How does a protein grip a surface that offers little grease and a jumble of charges? On this small-conductance mechanosensitive channel from Paracoccaceae, a helix runs into a loop where acidic and basic side chains sit side by side. Any polar group a binder buries there gives up its water and needs a partner in return.

The target sequence, possibly one domain of the channel: MPNSEIWNQVITNYSVYDTRRAEWTFGVGYGSNLAEAERVIRDTILSDERSKTEPEPFIQVNNLGESSVDFLVRVWVSSADHFQYQADMKRKVKEALDANGIEIPFPARTLYQVGPE

The starting binder, a nanobody: QVQLQESGGGLVQAGGSLRLSCAASGRISSNLWMGWFRQAPGKEREFVATVNRSGDNTVYADFVKGRFTLSRDNAKNMVYLQMNSLKPEDTAVYYCGAVKIYRGRIYESLVFYWGQGTQVTVSS

The predicted pose of the binder on its target:
Amino acid sequence: MPNSEIWNQVITNYSVYDTRRAEWTFGVGYGSNLAEAERVIRDTILSDERSKTEPEPFIQVNNLGESSVDFLVRVWVSSADHFQYQADMKRKVKEALDANGIEIPFPARTLYQVGPE
Amino acid sequence: QVQLQESGGGLVQAGGSLRLSCAASGRISSNLWMGWFRQAPGKEREFVATVNRSGDNTVYADFVKGRFTLSRDNAKNMVYLQMNSLKPEDTAVYYCGAVKIYRGRIYESLVFYWGQGTQVTVSS
């Protein structure tokens, strides 16, 4: 909940330059509180200064996996930050889910290894 | 780690002017707007003004009413608040802050860096 103190100012017309989209899938156990998992993911994203908020981060359940409910997450960052941010955030979100008691199941075995063609 | 340090506060008569400066040490993410906040005794801290990294978008609180001008010098890693036509109600500790804008709003929880504050006292 990022609005513990909201100052009554509405800001429009801000600039975004040279950005790339980071994307991940985060799985949580079927017994997990999905609203809390979404909140933890959103708060973790917002707490990293590199995460852009325009466009707004996309966080949605998009798949029911074999052992997990999967959130698709997309965040824009500067192109210069993209590689490190994608790696850093994978860790940060996993740690935040753990710290809030949200079960992360063991990954299923890899059925297809992604190789850019 | 970014550190912010304000200067330029002091005592001034009503109608007078002051120029506050904020020096940033270290690199501030381009996602963060630099700005000023203030806290009068016994009151909550409130937003004054903020400017994006390029300096082409500046937002002022309504109470400013054209009396304050915020500018940014990226070469020197500095942000300046020119305060004109000062009133006794402008008396406060002024803080420099680096903030992320979310859904068009400024949240105190999304201020990533704060300065130590500089006192501005406007006498009648």

Structures and outcomes here are computed rather than measured, with each effect reflecting how a prediction rates the interface. Numbering runs sequentially along each chain, without an antibody scheme.

Initially, the nanobody's CDR1 and CDR3 loops meet the target between Arg42 and Glu56, while CDR2, the framework and more of CDR3 touch its N-terminal segment. Each variant is compared with the parent, the best design so far, and its replacements carry forward only if it becomes the new parent.

Tyr102→Arg + Arg105→Ser, both in CDR3, underperforms badly in silico. The parent's Tyr102 lies against the target's Leu46 and Thr53 and hydrogen-bonds to Glu56, while binder Arg105 only grazes target Ile6 and Gln9. The variant cannot be placed reliably. Losing the ring is the likelier cause, though the pair leaves that open.

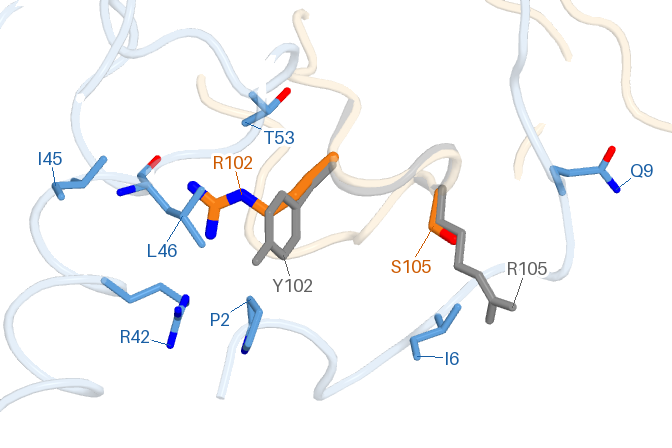
Tyr102→Arg + Arg105→Ser is overlaid on the parent's pose near target Arg42, Leu46 and Thr53, with old side chains gray, new ones orange and target residues blue. The close-ups each come from a single predicted structure, whose polar contacts are dashed; the discussion ignores those that don't recur across predictions.

The calculation disfavors Leu32→Gln + Ile101→Val. In CDR1, glutamine trades leucine's packing against target Glu49 for a hydrogen bond. In CDR3, valine keeps the backbone bond to target Thr53 but touches Val114 instead of Ile11. The binder shifts, and its Asn31 loses bonds to the backbone of target Glu49 and Arg50, perhaps outweighing the gain.

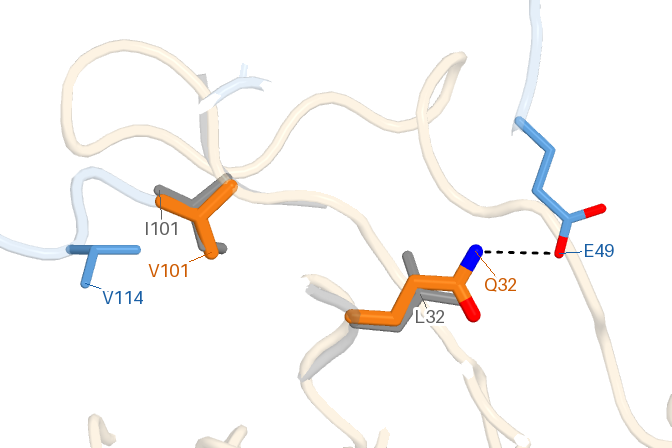
Leu32→Gln + Ile101→Val appears with target Glu49 and Val114, the old binder overlaid on the new pose.

Leu32→Lys + Asn57→Thr also underperforms in silico. Lysine might seem a natural partner for target Glu49, but no dependable pose emerges. CDR2's Asn57 had been bonding to the backbone of target Thr12 and Asn13, so either replacement could be responsible.

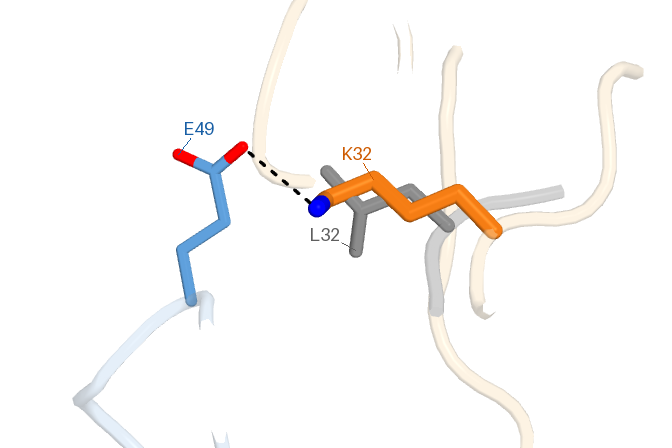
Leu32→Lys is shown beside target Glu49.

Glu108→Thr, in CDR3, leaves the prediction about level. Threonine removes a like-charge encounter with target Glu5 and still rests against Trp7, but a backbone bond to Glu5 gives way to a bond with Asn3's backbone. Gains and losses may cancel.

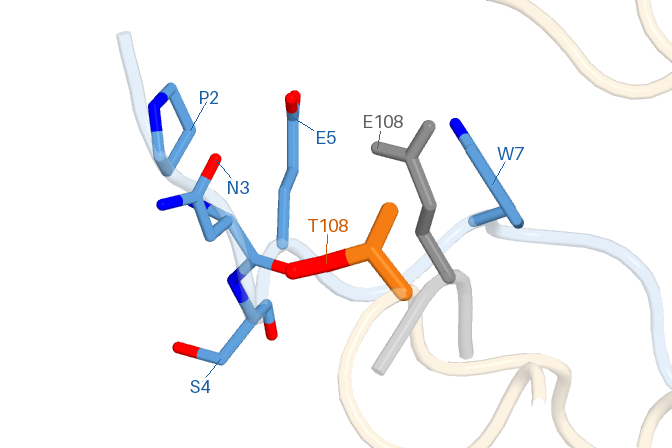
Glu108→Thr is shown among target Asn3, Glu5 and Trp7.

Next door, Ser109→Glu is strongly disfavored by the calculation. The serine only brushes target Pro2 and Ser4, yet the variant has no trustworthy pose. Added charge near target Glu5 could matter, but such faint contacts explain little.

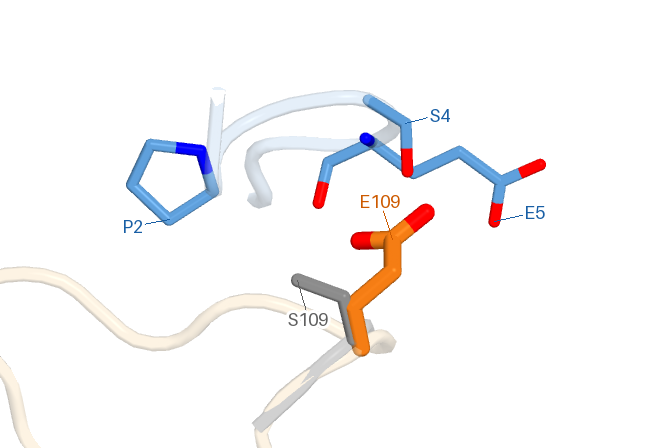
Ser109→Glu is overlaid on the parent's pose near target Pro2, Ser4 and Glu5.

With Asn57→Arg, the computed result is essentially unchanged. The pose moves, and arginine finds no lasting partner to replace asparagine's bonds to target Thr12 and Asn13. Those bonds appear dispensable.

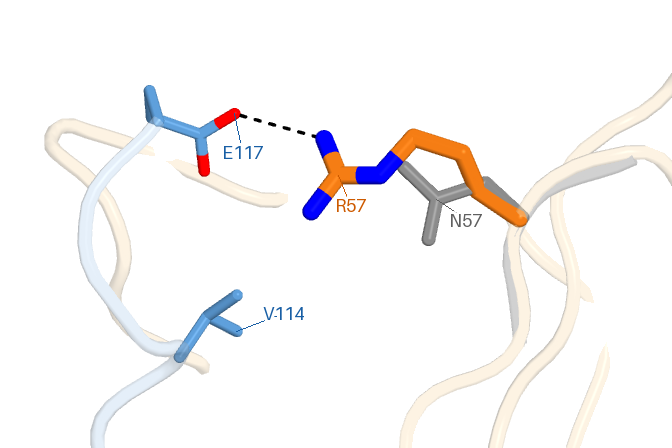
Asn57→Arg appears with target Val114 and Glu117, the old binder overlaid on the new pose.

Ile106→Ala, in CDR3, outperforms the parent in silico and takes its place. Isoleucine packed against target Trp7 and Ile11 and made a backbone bond to Trp7. Alanine holds no persistent contact, and the binder repositions. Giving up hydrophobic packing usually costs something, so the N-terminal grip may have been competing with a better fit elsewhere.

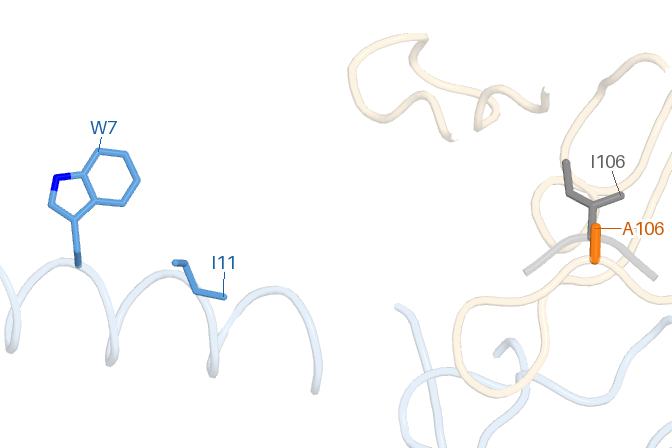
Ile106→Ala is shown with target Trp7 and Ile11.

The calculation heavily disfavors Tyr102→Asp. In this parent, the tyrosine hydrogen-bonds to target Arg42 and Glu56 and packs against both, as well as Leu46 and Thr53. Aspartate yields no convincing pose. It is probably too short to span that surface, and it would bring negative charge toward Glu56.

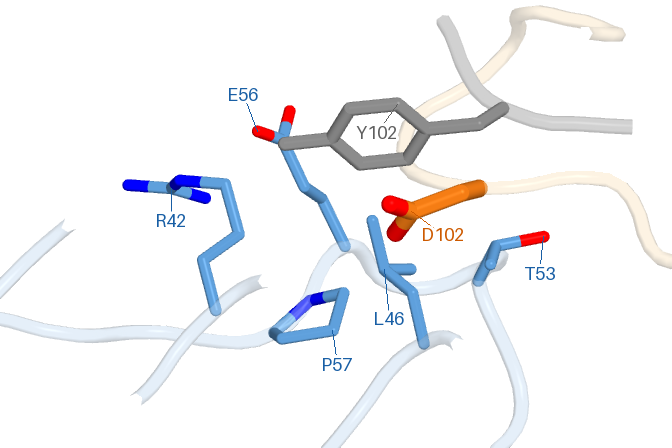
Tyr102→Asp is overlaid on the parent's pose near target Arg42, Leu46, Thr53 and Glu56.

Ser30→Asp + Glu108→Thr is favored by the calculation and becomes the parent. CDR1's Ser30 barely reached target Lys52, and neither new residue keeps a regular contact in the shifted pose. Aspartate could attract Lys52 from a distance, but no salt bridge is seen. Glu108→Thr was neutral only on an earlier parent, so the credit stays with the pair.

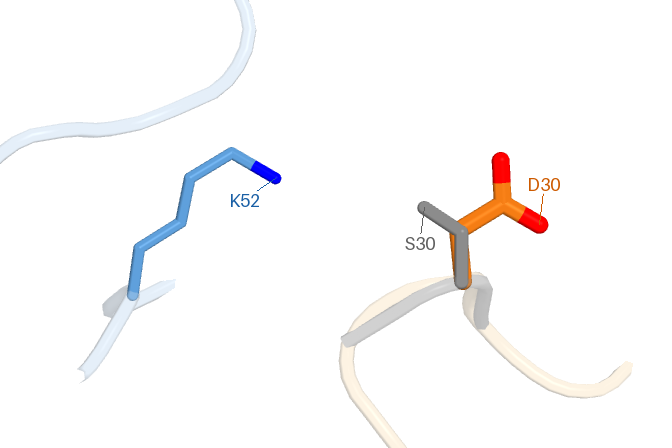
Ser30→Asp is shown near target Lys52.

Phe112→Leu, in CDR3, underperforms in silico. The ring covers target Ser47, Asp48 and Glu49, whereas leucine misses Asp48. As the pose shifts, binder Lys100 exchanges its bond to target Leu46's backbone for one to Glu49's. A broad, flat side chain seems to suit this stretch better.

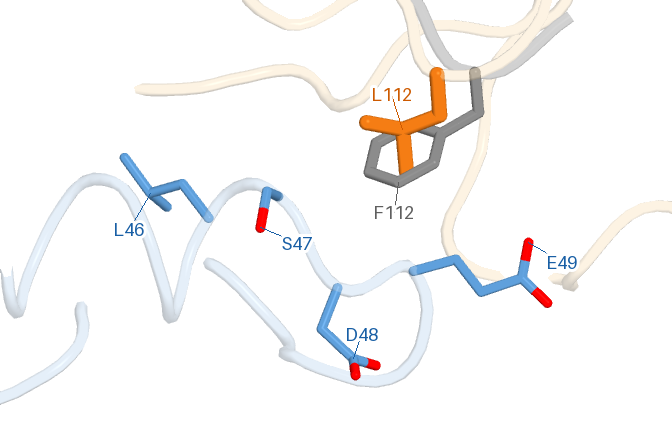
Phe112→Leu is shown against target Leu46, Ser47, Asp48 and Glu49.

Leu32→Tyr is disfavored by the calculation. Tyrosine keeps the packing against target Glu49 and adds a hydrogen bond, but the binder moves. Its Asn31 lets go of target Arg50's backbone, and its Lys100 again switches from Leu46 to Glu49. As with glutamine, a new bond seems to come at the neighbors' expense.

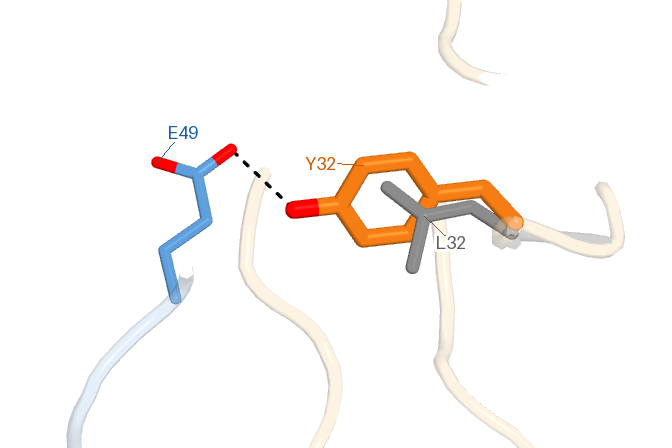
Leu32→Tyr appears beside target Glu49, the old binder overlaid on the new pose.

Asn31→Leu + Ile101→Leu underperforms by a wide margin in silico, leaving the pose uncertain. Asn31 hydrogen-bonds to target Lys52 and the backbone of Glu49 and Arg50, which leucine's side chain cannot do. Ile101 bonds to target Thr53 through its backbone, so the asparagine is the stronger suspect, though it is not tested alone.

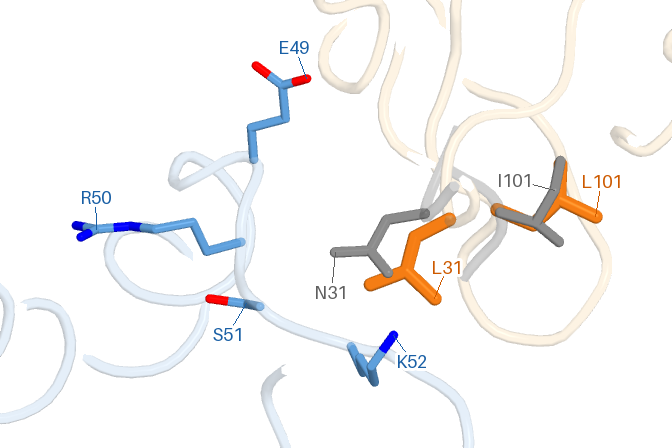
Asn31→Leu + Ile101→Leu is overlaid on the parent's pose near target Glu49, Arg50 and Lys52.

For Tyr102→Val + Arg103→His, the calculation is sharply unfavorable. Of tyrosine's partners on the target, valine retains only Leu46. Histidine still touches and hydrogen-bonds to target Glu56, but arginine's salt bridge is gone. Relieving the like-charge approach to target Arg42 apparently cannot offset these losses.

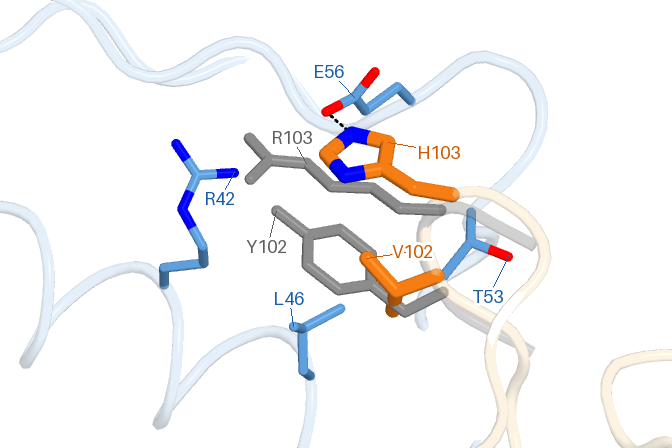
Tyr102→Val + Arg103→His is shown with target Arg42, Leu46, Thr53 and Glu56.

Trp33→Asp, in CDR1, outperforms in silico and is adopted as the parent. The tryptophan originally lay against target Ile11 and Tyr14, but by now has no stable contact, and neither does aspartate. The contacts do not explain the gain.

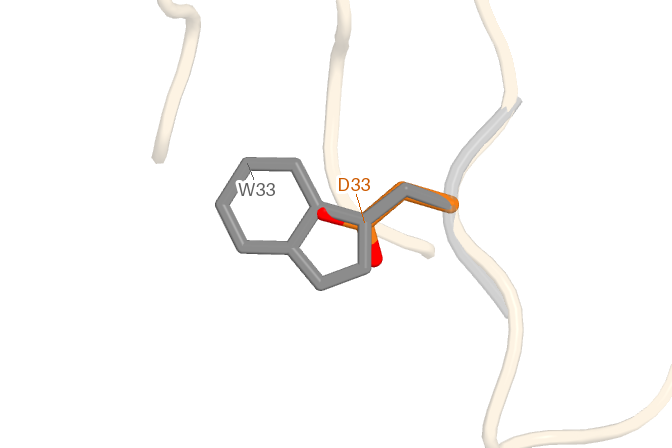
Trp33→Asp is shown with no target residue close enough to draw.

Leu110→Ala, in CDR3, is markedly disfavored by the calculation. Both side chains touch target Leu46, but with alanine the surroundings rearrange. Binder Lys100, Ile101 and Tyr102 lose hydrogen bonds to target Leu46, Thr53 and Arg42 respectively, despite new contacts elsewhere. Leucine's bulk may brace the loop.

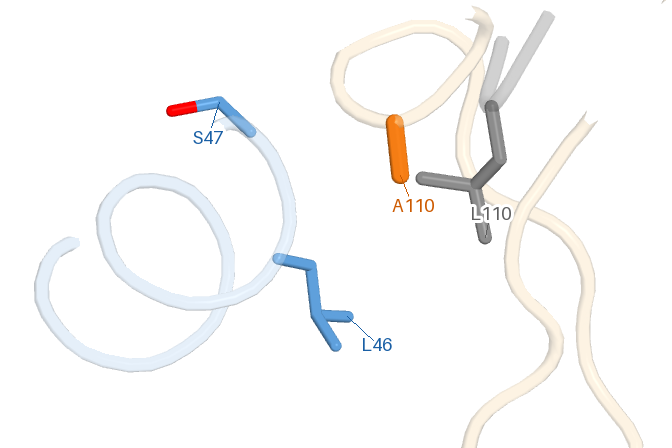
Leu110→Ala is shown beside target Leu46 and Ser47.

Leu110→His likewise underperforms severely in silico, with no credible pose. Histidine has bulk, but it is flat and polar. Together, the two variants suggest that facing target Leu46 takes both size and hydrophobic character.

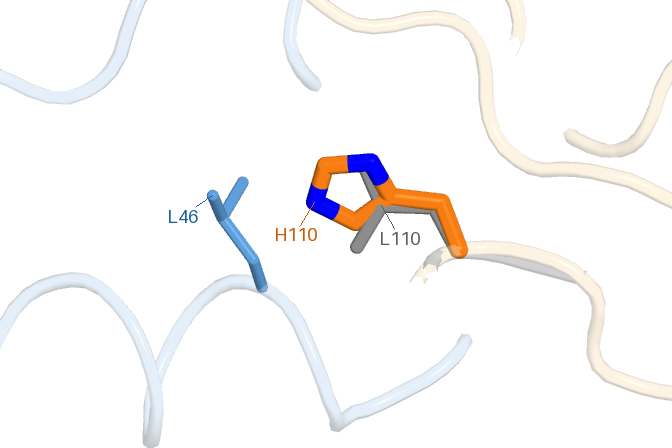
Leu110→His is overlaid on the parent's pose beside target Leu46.

The calculation strongly disfavors Ser29→Ala + Arg103→Met, and the complex cannot be modelled with confidence. CDR1's Ser29 only skims target Glu49, while Arg103 forms the salt bridge to target Glu56. Methionine offers length without charge, a plausible cause that the pairing cannot confirm.

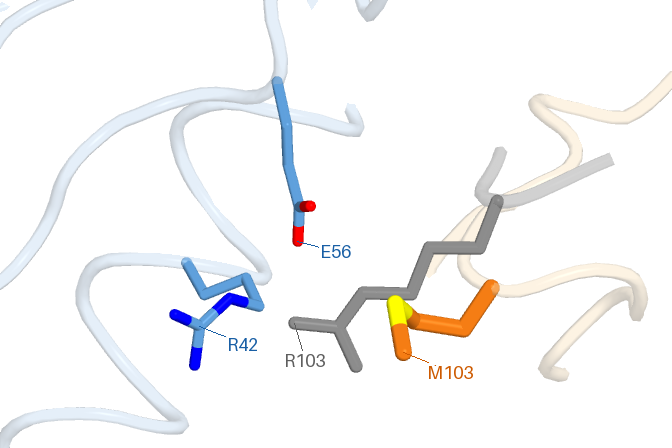
Arg103→Met is shown with target Arg42 and Glu56.

The best design overall carries Ser30→Asp + Trp33→Asp + Ile106→Ala + Glu108→Thr. It far outperforms the start in silico, although its predicted interface is only moderately confident.

Its sequence: QVQLQESGGGLVQAGGSLRLSCAASGRISDNLDMGWFRQAPGKEREFVATVNRSGDNTVYADFVKGRFTLSRDNAKNMVYLQMNSLKPEDTAVYYCGAVKIYRGRAYTSLVFYWGQGTQVTVSS

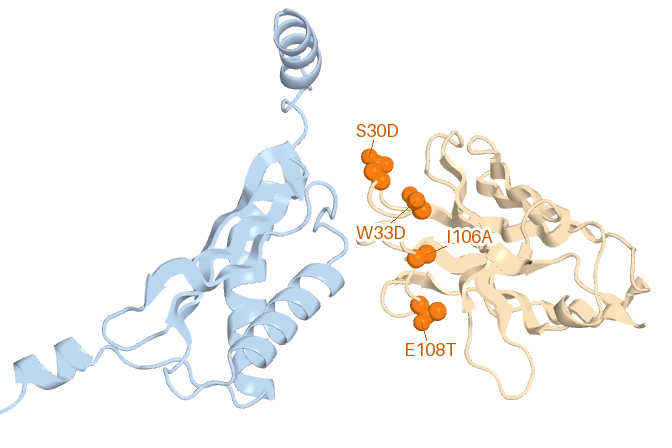
The whole final complex shows the target in pale blue and the binder in pale orange, with side chains that differ from the start as orange spheres.

The predictions favor a compact grip on the target from Arg42 to Glu56, without the original N-terminal contacts. None of the retained replacements holds a steady target contact, so their benefit is presumably indirect.

On the binder, the polar work falls to Asn31, bonding to the target's loop, and Lys100, never replaced, whose amine reaches the backbone of target Leu46, Asp48 and Ser51. Ile101's backbone holds target Thr53. Position 102 appears to need tyrosine's ring and hydroxyl to span target Arg42 and Glu56, and position 103 a positive side chain for Glu56, though it was only changed in pairs.

For packing, the predictions favor leucine at binder position 110 against target Leu46, an aromatic ring at 112 over Ser47 to Glu49, and leucine at 32 against Glu49, which the untested binder Tyr113 also engages. They argue against shrinking side chains at 102, 110 and 112, putting histidine at 110 or glutamate at 109, and chasing an extra bond to Glu49 that disturbs the existing bonds to the target's backbone.